Designing a minibinder against ribosomal protein uL24

The target is large ribosomal subunit protein uL24 from unclassified Armatimonadota.

Target sequence: MALNVKKGDMVVVLSGKDKGARGKVIRTSPSEGTVIVDGVNIVTRHQRPRRSTRATPQTQTGRIQKPAPLAVSKVMLICPRCDKPSRVGHTVAENGKRVRLCKRCGELIDAV

Starting binder: SRFERYFYRVMADPGLSDREAKRRLKRFVKRHGLFSQAERIFYELQDRVADMMENGDIDEDEFIRRRIVAGDVYIAVLREMQ

Here is the predicted structure of the unmutated complex.
Amino acid sequence: MALNVKKGDMVVVLSGKDKGARGKVIRTSPSEGTVIVDGVNIVTRHQRPRRSTRATPQTQTGRIQKPAPLAVSKVMLICPRCDKPSRVGHTVAENGKRVRLCKRCGELIDAV
Amino acid sequence: SRFERYFYRVMADPGLSDREAKRRLKRFVKRHGLFSQAERIFYELQDRVADMMENGDIDEDEFIRRRIVAGDVYIAVLREMQ
């Protein structure tokens, strides 16, 4: 797995216009090395009404704000146990599954 | 590791922009056949950079700079592996 950050993790942004912001990871893209974080890296894009189905003739047109992909190196996981930006390790849980470990506090990050 | 020491030397060189540093680091990965090990090397490097900040060897701004440069190199490596 190319990323130590998963969907549902809380992260803090380390640089850019959103430096210091915290948000939940909505999606990861391991092949690109990016993540999408809720409320972070918001961009405006125009919806193209020409592609809408005819079943929705009142389709709202205009600007859509949505989070854009952010390089994983620009975020750092916030450990749910110690609530601090933390490095991620790995170990094998009692059920034999590989799980993430917080290197700051030593507690497991993943539910088993 | 040899890459890790090269990374430190490149990042400490005041005559290199971040763009030039990235180019040299990418070339090192290619020259030494490190593509198959890139994920492990990248995460180990990020741990070491964090250790340097915690030990007071670099400040927070330099920690962030090095983390981002290393991440950009890793992303470039992923793109080449396809």

None of these binders has been made or assayed; all structures and binding effects are predictions.

Candidate 1. What does A12G do in the binder's first helix? Result: It is computed to be neutral. Neither alanine nor glycine keeps in touch with the target here. The starting binder remains the template, the best design so far, from which each candidate is made.

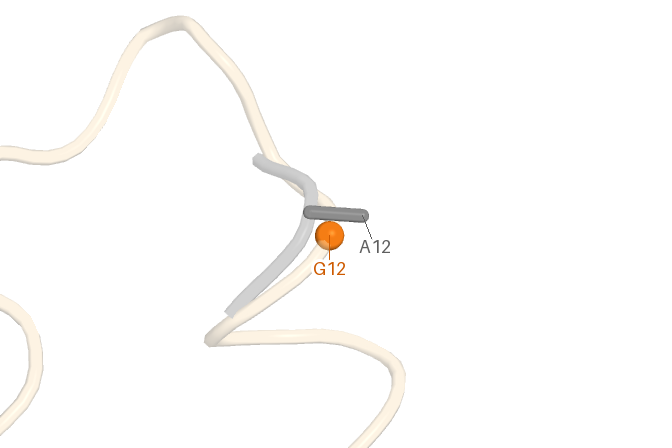
A12G, with the old side chain in gray and the new in orange; target residues, blue in close-ups, are too distant to appear. These views use one predicted model apiece and draw its polar contacts as dashes; the text follows the consensus of the predictions, so the two can differ.

Candidate 2. Does V77I, in binder helix 4, make a difference? Result: Predicted stability is essentially unchanged. Isoleucine adds a carbon but, like valine, forms no lasting contact with the target. The template keeps valine.

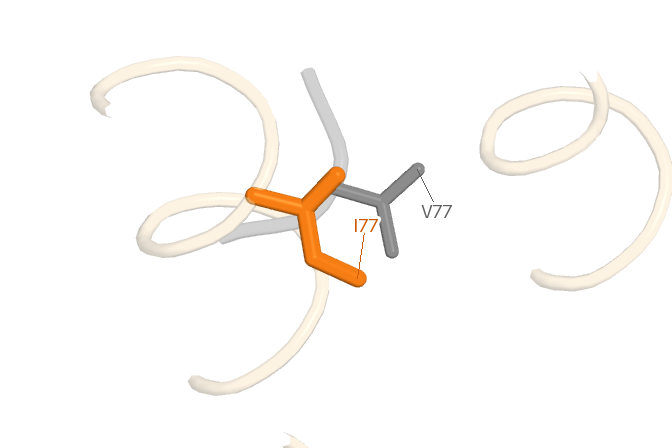
V77I, with no target residue near enough to draw.

Candidate 3. How does E54V+A70V fare? Result: The pair is predicted to destabilize the complex greatly and is discarded. Valine cannot form the salt bridge that E54, in binder helix 3, makes with target R87, while binder A70 has no regular partner to lose. The missing charge may be responsible, but the mutations come together and the candidate cannot be placed reliably on the target.

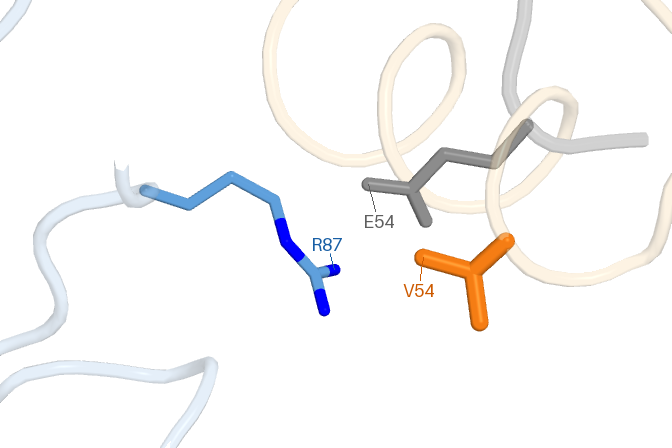
E54V beside target R87.

Candidate 4. What happens with I75Y, in helix 4? Result: It is computed to be unfavorable, so isoleucine stays. Binder I75 rests against target A71, and a larger, hydroxyl-bearing ring may fit that spot poorly. The new binding geometry is too uncertain to confirm this.

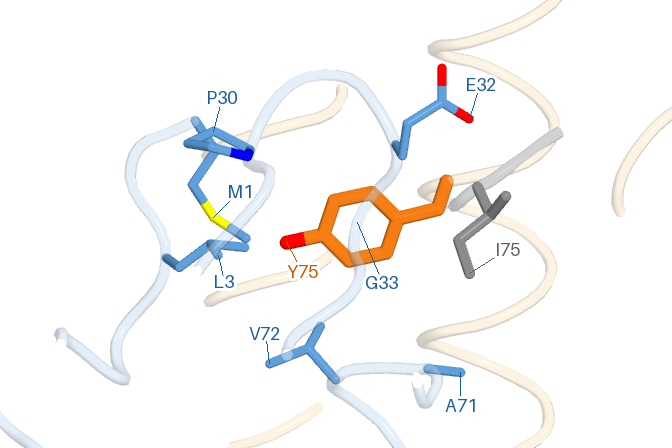
I75Y among target residues including M1, E32, A71 and V72.

Candidate 5. What comes of Y43D+I64T+R67Y? Result: The combination is predicted to stabilize the complex and becomes the template. Binder Y43 lies against target A2, L3 and N4, hydrogen bonding to their backbone; D43 instead forms salt bridges with target R87 and K103, plus a backbone hydrogen bond with R87. Binder T64 settles against target L14, which I64 only grazes. At position 67, arginine's hydrogen bonds to the backbone of target S73 and V75 give way to tyrosine packing against target L14, M76 and R87.

The binder also shifts: its D72 gains a hydrogen bond to target S73 and its I75 meets target V72, while its D51 and E54 lose their salt bridges to target R87. An acid facing basic residues and a ring on a nonpolar patch both make chemical sense, though no single mutation can be credited.

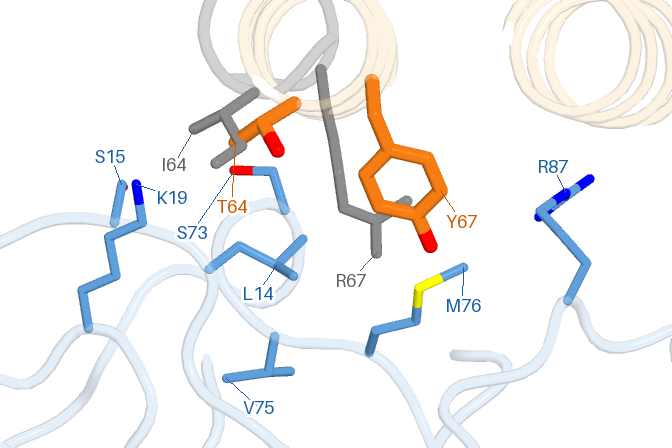
R67Y and I64T with target residues including L14, S73, M76 and R87.

Candidate 6. What is the effect of D59S+Y67R+I75L? Result: It is computed to be strongly unfavorable, and the template stands. Binder D59 sits in a loop without a steady partner, but Y67 covers target L14, M76 and R87, and I75 touches target V72. No dependable arrangement emerges for the candidate, so blaming the exchange of a ring for a charge is only an inference.

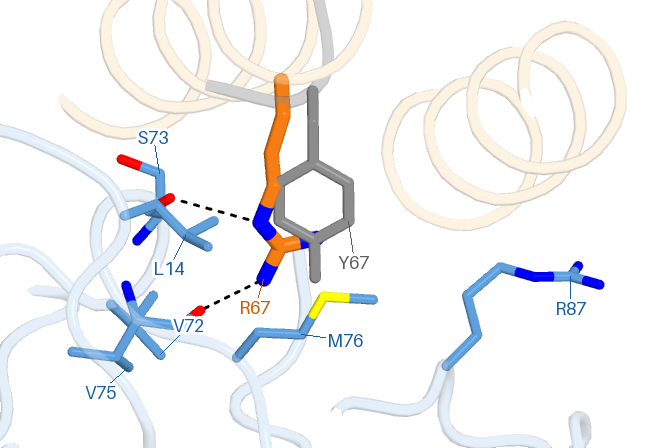
Y67R near target L14, S73, M76 and R87.

Candidate 7. How does the complex respond to R2L+R79K? Result: The pair is computed to be favorable, and both mutations are carried forward. Binder position 2 stays off the interface. In helix 4, K79 preserves arginine's packing against target E32 and the hydrogen bond to its backbone, but loses the salt bridge. These contacts do not explain the gain, which could come from either mutation.

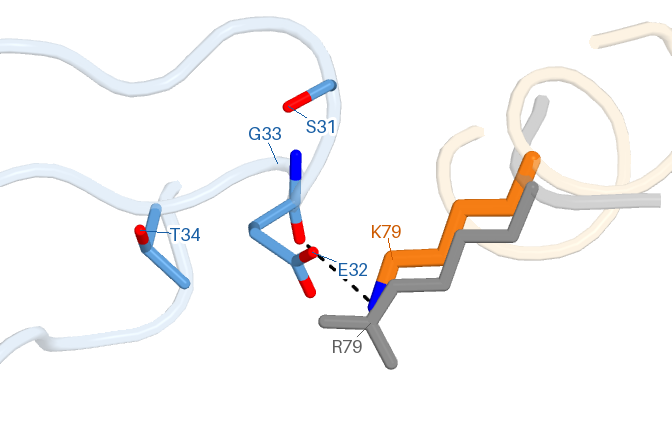
R79K alongside target S31, E32, G33 and T34.

Candidate 8. What does F63W do in helix 4? Result: It is predicted to destabilize the complex severely and is dropped. Binder F63 leans on target M76, a natural pairing of an aromatic ring with methionine. With tryptophan, the binder has no well-defined placement. As this is the only mutation, the site probably cannot accommodate the larger ring system.

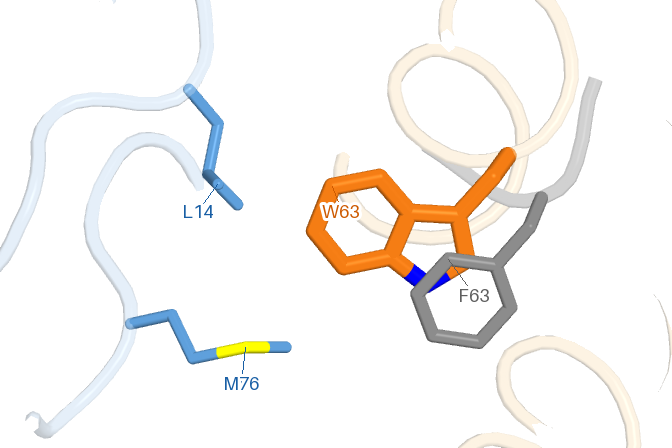
F63W with target L14 and M76.

Candidate 9. What about D43E+Q46E+I75N? Result: The trio is computed to be highly unfavorable and is set aside. In the template, D43 pairs with target K103, Q46 just brushes target R87, and I75 sits against target V72 and S73. The candidate lengthens one acid, adds another and turns a nonpolar contact polar. Any of these could hurt, and the modelled complex is too uncertain to say which.

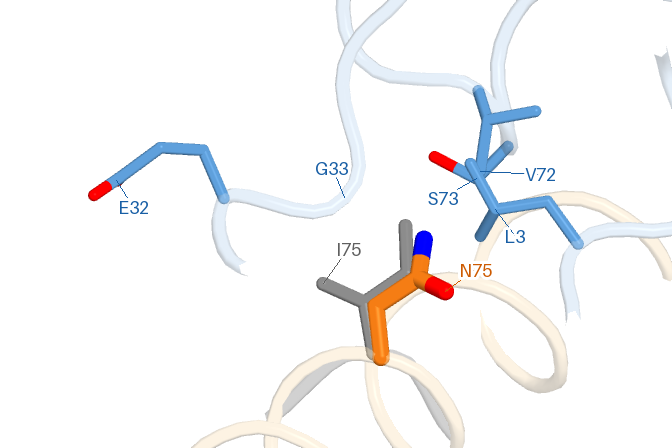
I75N superimposed on the template's pose, near target L3, E32, V72 and S73.

Candidate 10. How does D43E+Q82L compare with the template? Result: It is predicted to destabilize the complex and is not kept. Binder position 43 trades its salt bridge with target K103 for a hydrogen bond to target H90. At the binder's C terminus, leucine gives up glutamine's hydrogen bond to the backbone of target S31. A new salt bridge from binder D61 to target K19 apparently fails to compensate.

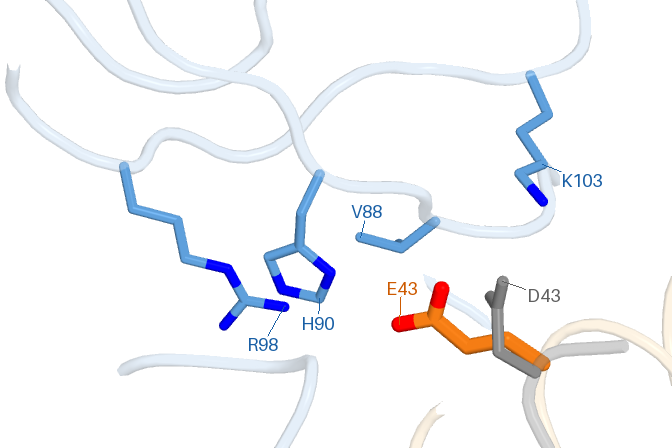
D43E with target V88, H90, R98 and K103.

Candidate 11. What follows from D47E+Y67L? Result: A large destabilization is predicted, leaving the template as it is. Binder D47 bridges target R87 and K103, and Y67 lies over target L14 and M76. Glutamate keeps the charge and leucine is hydrophobic, so length or shape may matter at one or both sites. The candidate's own contacts cannot be assigned with confidence.

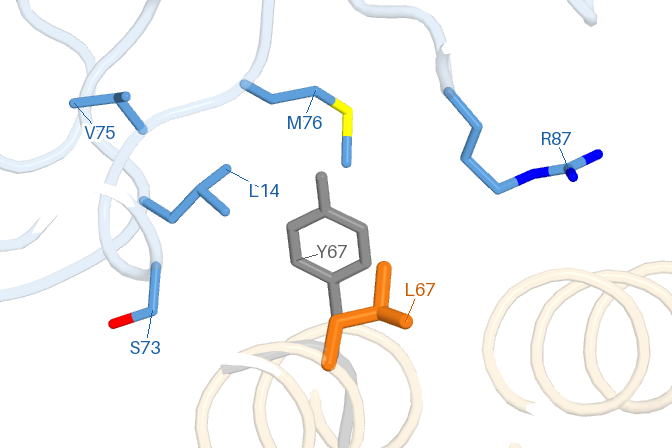
Y67L overlaid on the template's pose, with target residues including L14, M76 and R87.

Candidate 12. What if Y67R+K79R restores two starting residues? Result: The reversal is computed to be very unfavorable and is rejected. It removes the ring that covers target L14 and M76 and the lysine that meets target E32, and yields no trustworthy pose. Because binder R79 is tolerated in candidate 5, Y67R is the likelier cause.

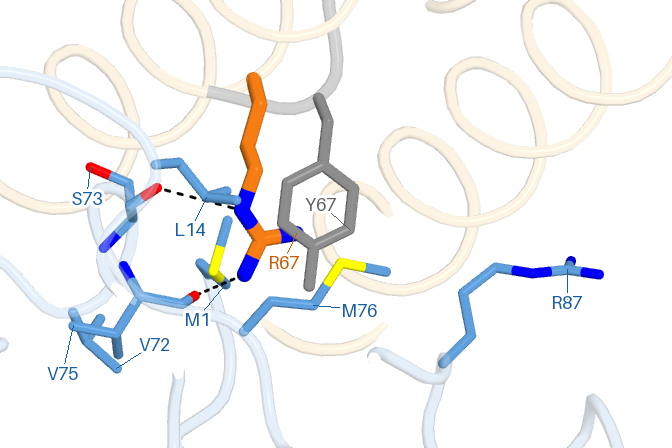
Y67R amid target residues including L14, V72, M76 and R87.

Candidate 13. Where does S36D+D43E+E54V lead? Result: It is predicted to destabilize the complex sharply, and none of it is retained. Binder S36 and E54 have no persistent target contacts in this template, whereas D43 forms a salt bridge with target K103. Suspicion therefore falls on D43E, though it is never tried alone and this candidate's position on the target is unresolved.

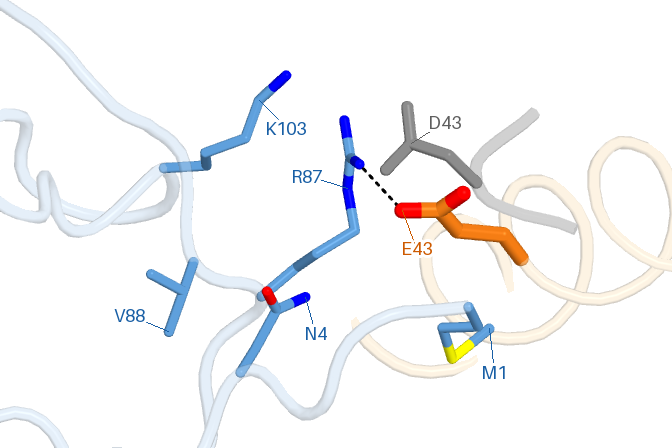
D43E with target residues including R87, V88 and K103.

Candidate 14. What does A50M do in helix 3? Result: It is predicted to stabilize the complex and joins the template. Alanine touches only target R87, while the longer, flexible methionine also reaches target M76, plausibly burying more nonpolar surface. Target R87 gains a salt bridge and a backbone hydrogen bond with binder D43, and a hydrogen bond with binder Q46. Together these seem to outweigh two losses: binder E39's salt bridge to target R98 and binder I68's contact with target L14.

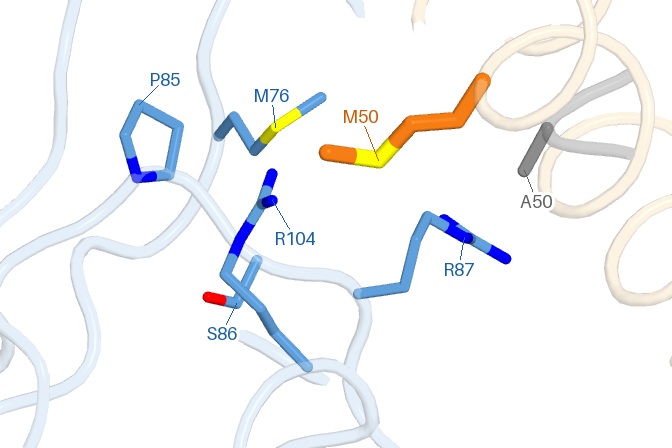
A50M with target M76, P85, S86, R87 and R104.

Candidate 15. How does S36Y+I75L+K79R turn out? Result: It is computed to be unfavorable, so the template is unchanged. Binder position 36 remains without a steady contact, and leucine meets target V72 just as isoleucine does. Binder R79 keeps the hydrogen bond to the backbone of target E32 but loses lysine's packing there. That loss may contribute, even though binder I68 regains target L14, but the three effects cannot be separated.

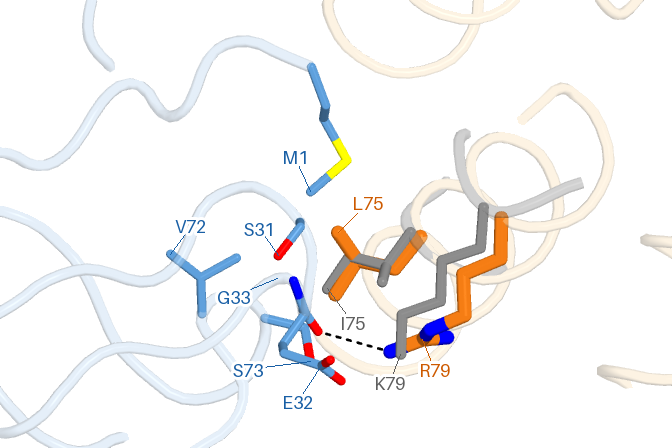
I75L and K79R near target S31, E32, V72 and S73.

Candidate 16. Does A12G+D59S alter the picture? Result: The pair is computed to be roughly neutral and is not adopted. Neither binder position, one in helix 1 and one in a loop, engages the target consistently before or after mutation.

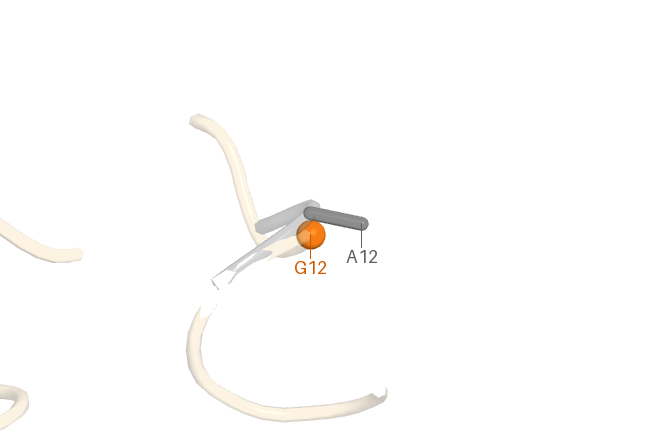
A12G, with no target residue within drawing range.

The best design overall is candidate 14, which carries R2L+Y43D+A50M+I64T+R67Y+R79K. Its complex is computed to be far more favorable than the starting one, with a confidently predicted interface.

Final binder: SLFERYFYRVMADPGLSDREAKRRLKRFVKRHGLFSQAERIFDELQDRVMDMMENGDIDEDEFTRRYIVAGDVYIAVLKEMQ

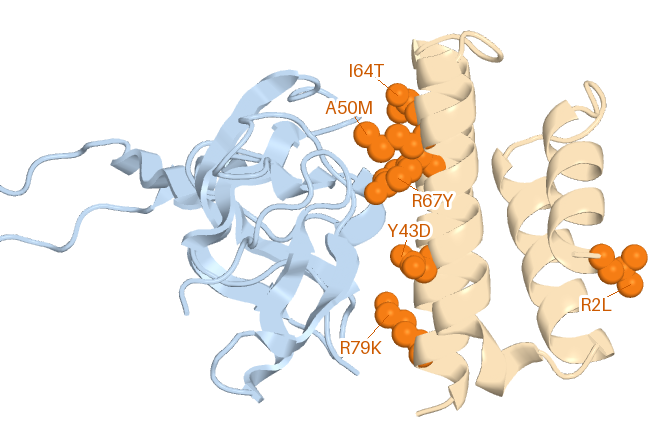
The final complex, with the target in pale blue, the binder in pale orange and side chains that differ from the start as orange spheres.

What does this target want from a binder? The predictions favor acidic and polar side chains on helix 3, facing the target's basic residues. Binder D43 and D47 pair with target R87 and K103, binder Q46 hydrogen bonds to R87, and binder E54 pairs with target R104. They also favor close packing over target L14 and M76, supplied by binder M50, F63, T64 and Y67. Further along helix 4, binder I75 rests on target V72, D72 hydrogen bonds to target S73, and K79 meets target E32.

The clearest things to avoid are tryptophan at binder position 63 and tyrosine at 75, each predicted to be unfavorable on its own. Evidence from combinations also argues against arginine or leucine at 67, glutamate at 43 or 47, valine at 54, leucine or asparagine at 75, and a return to arginine at 79. The small changes tried away from the interface, at 12, 59 and 77, bring no predicted benefit.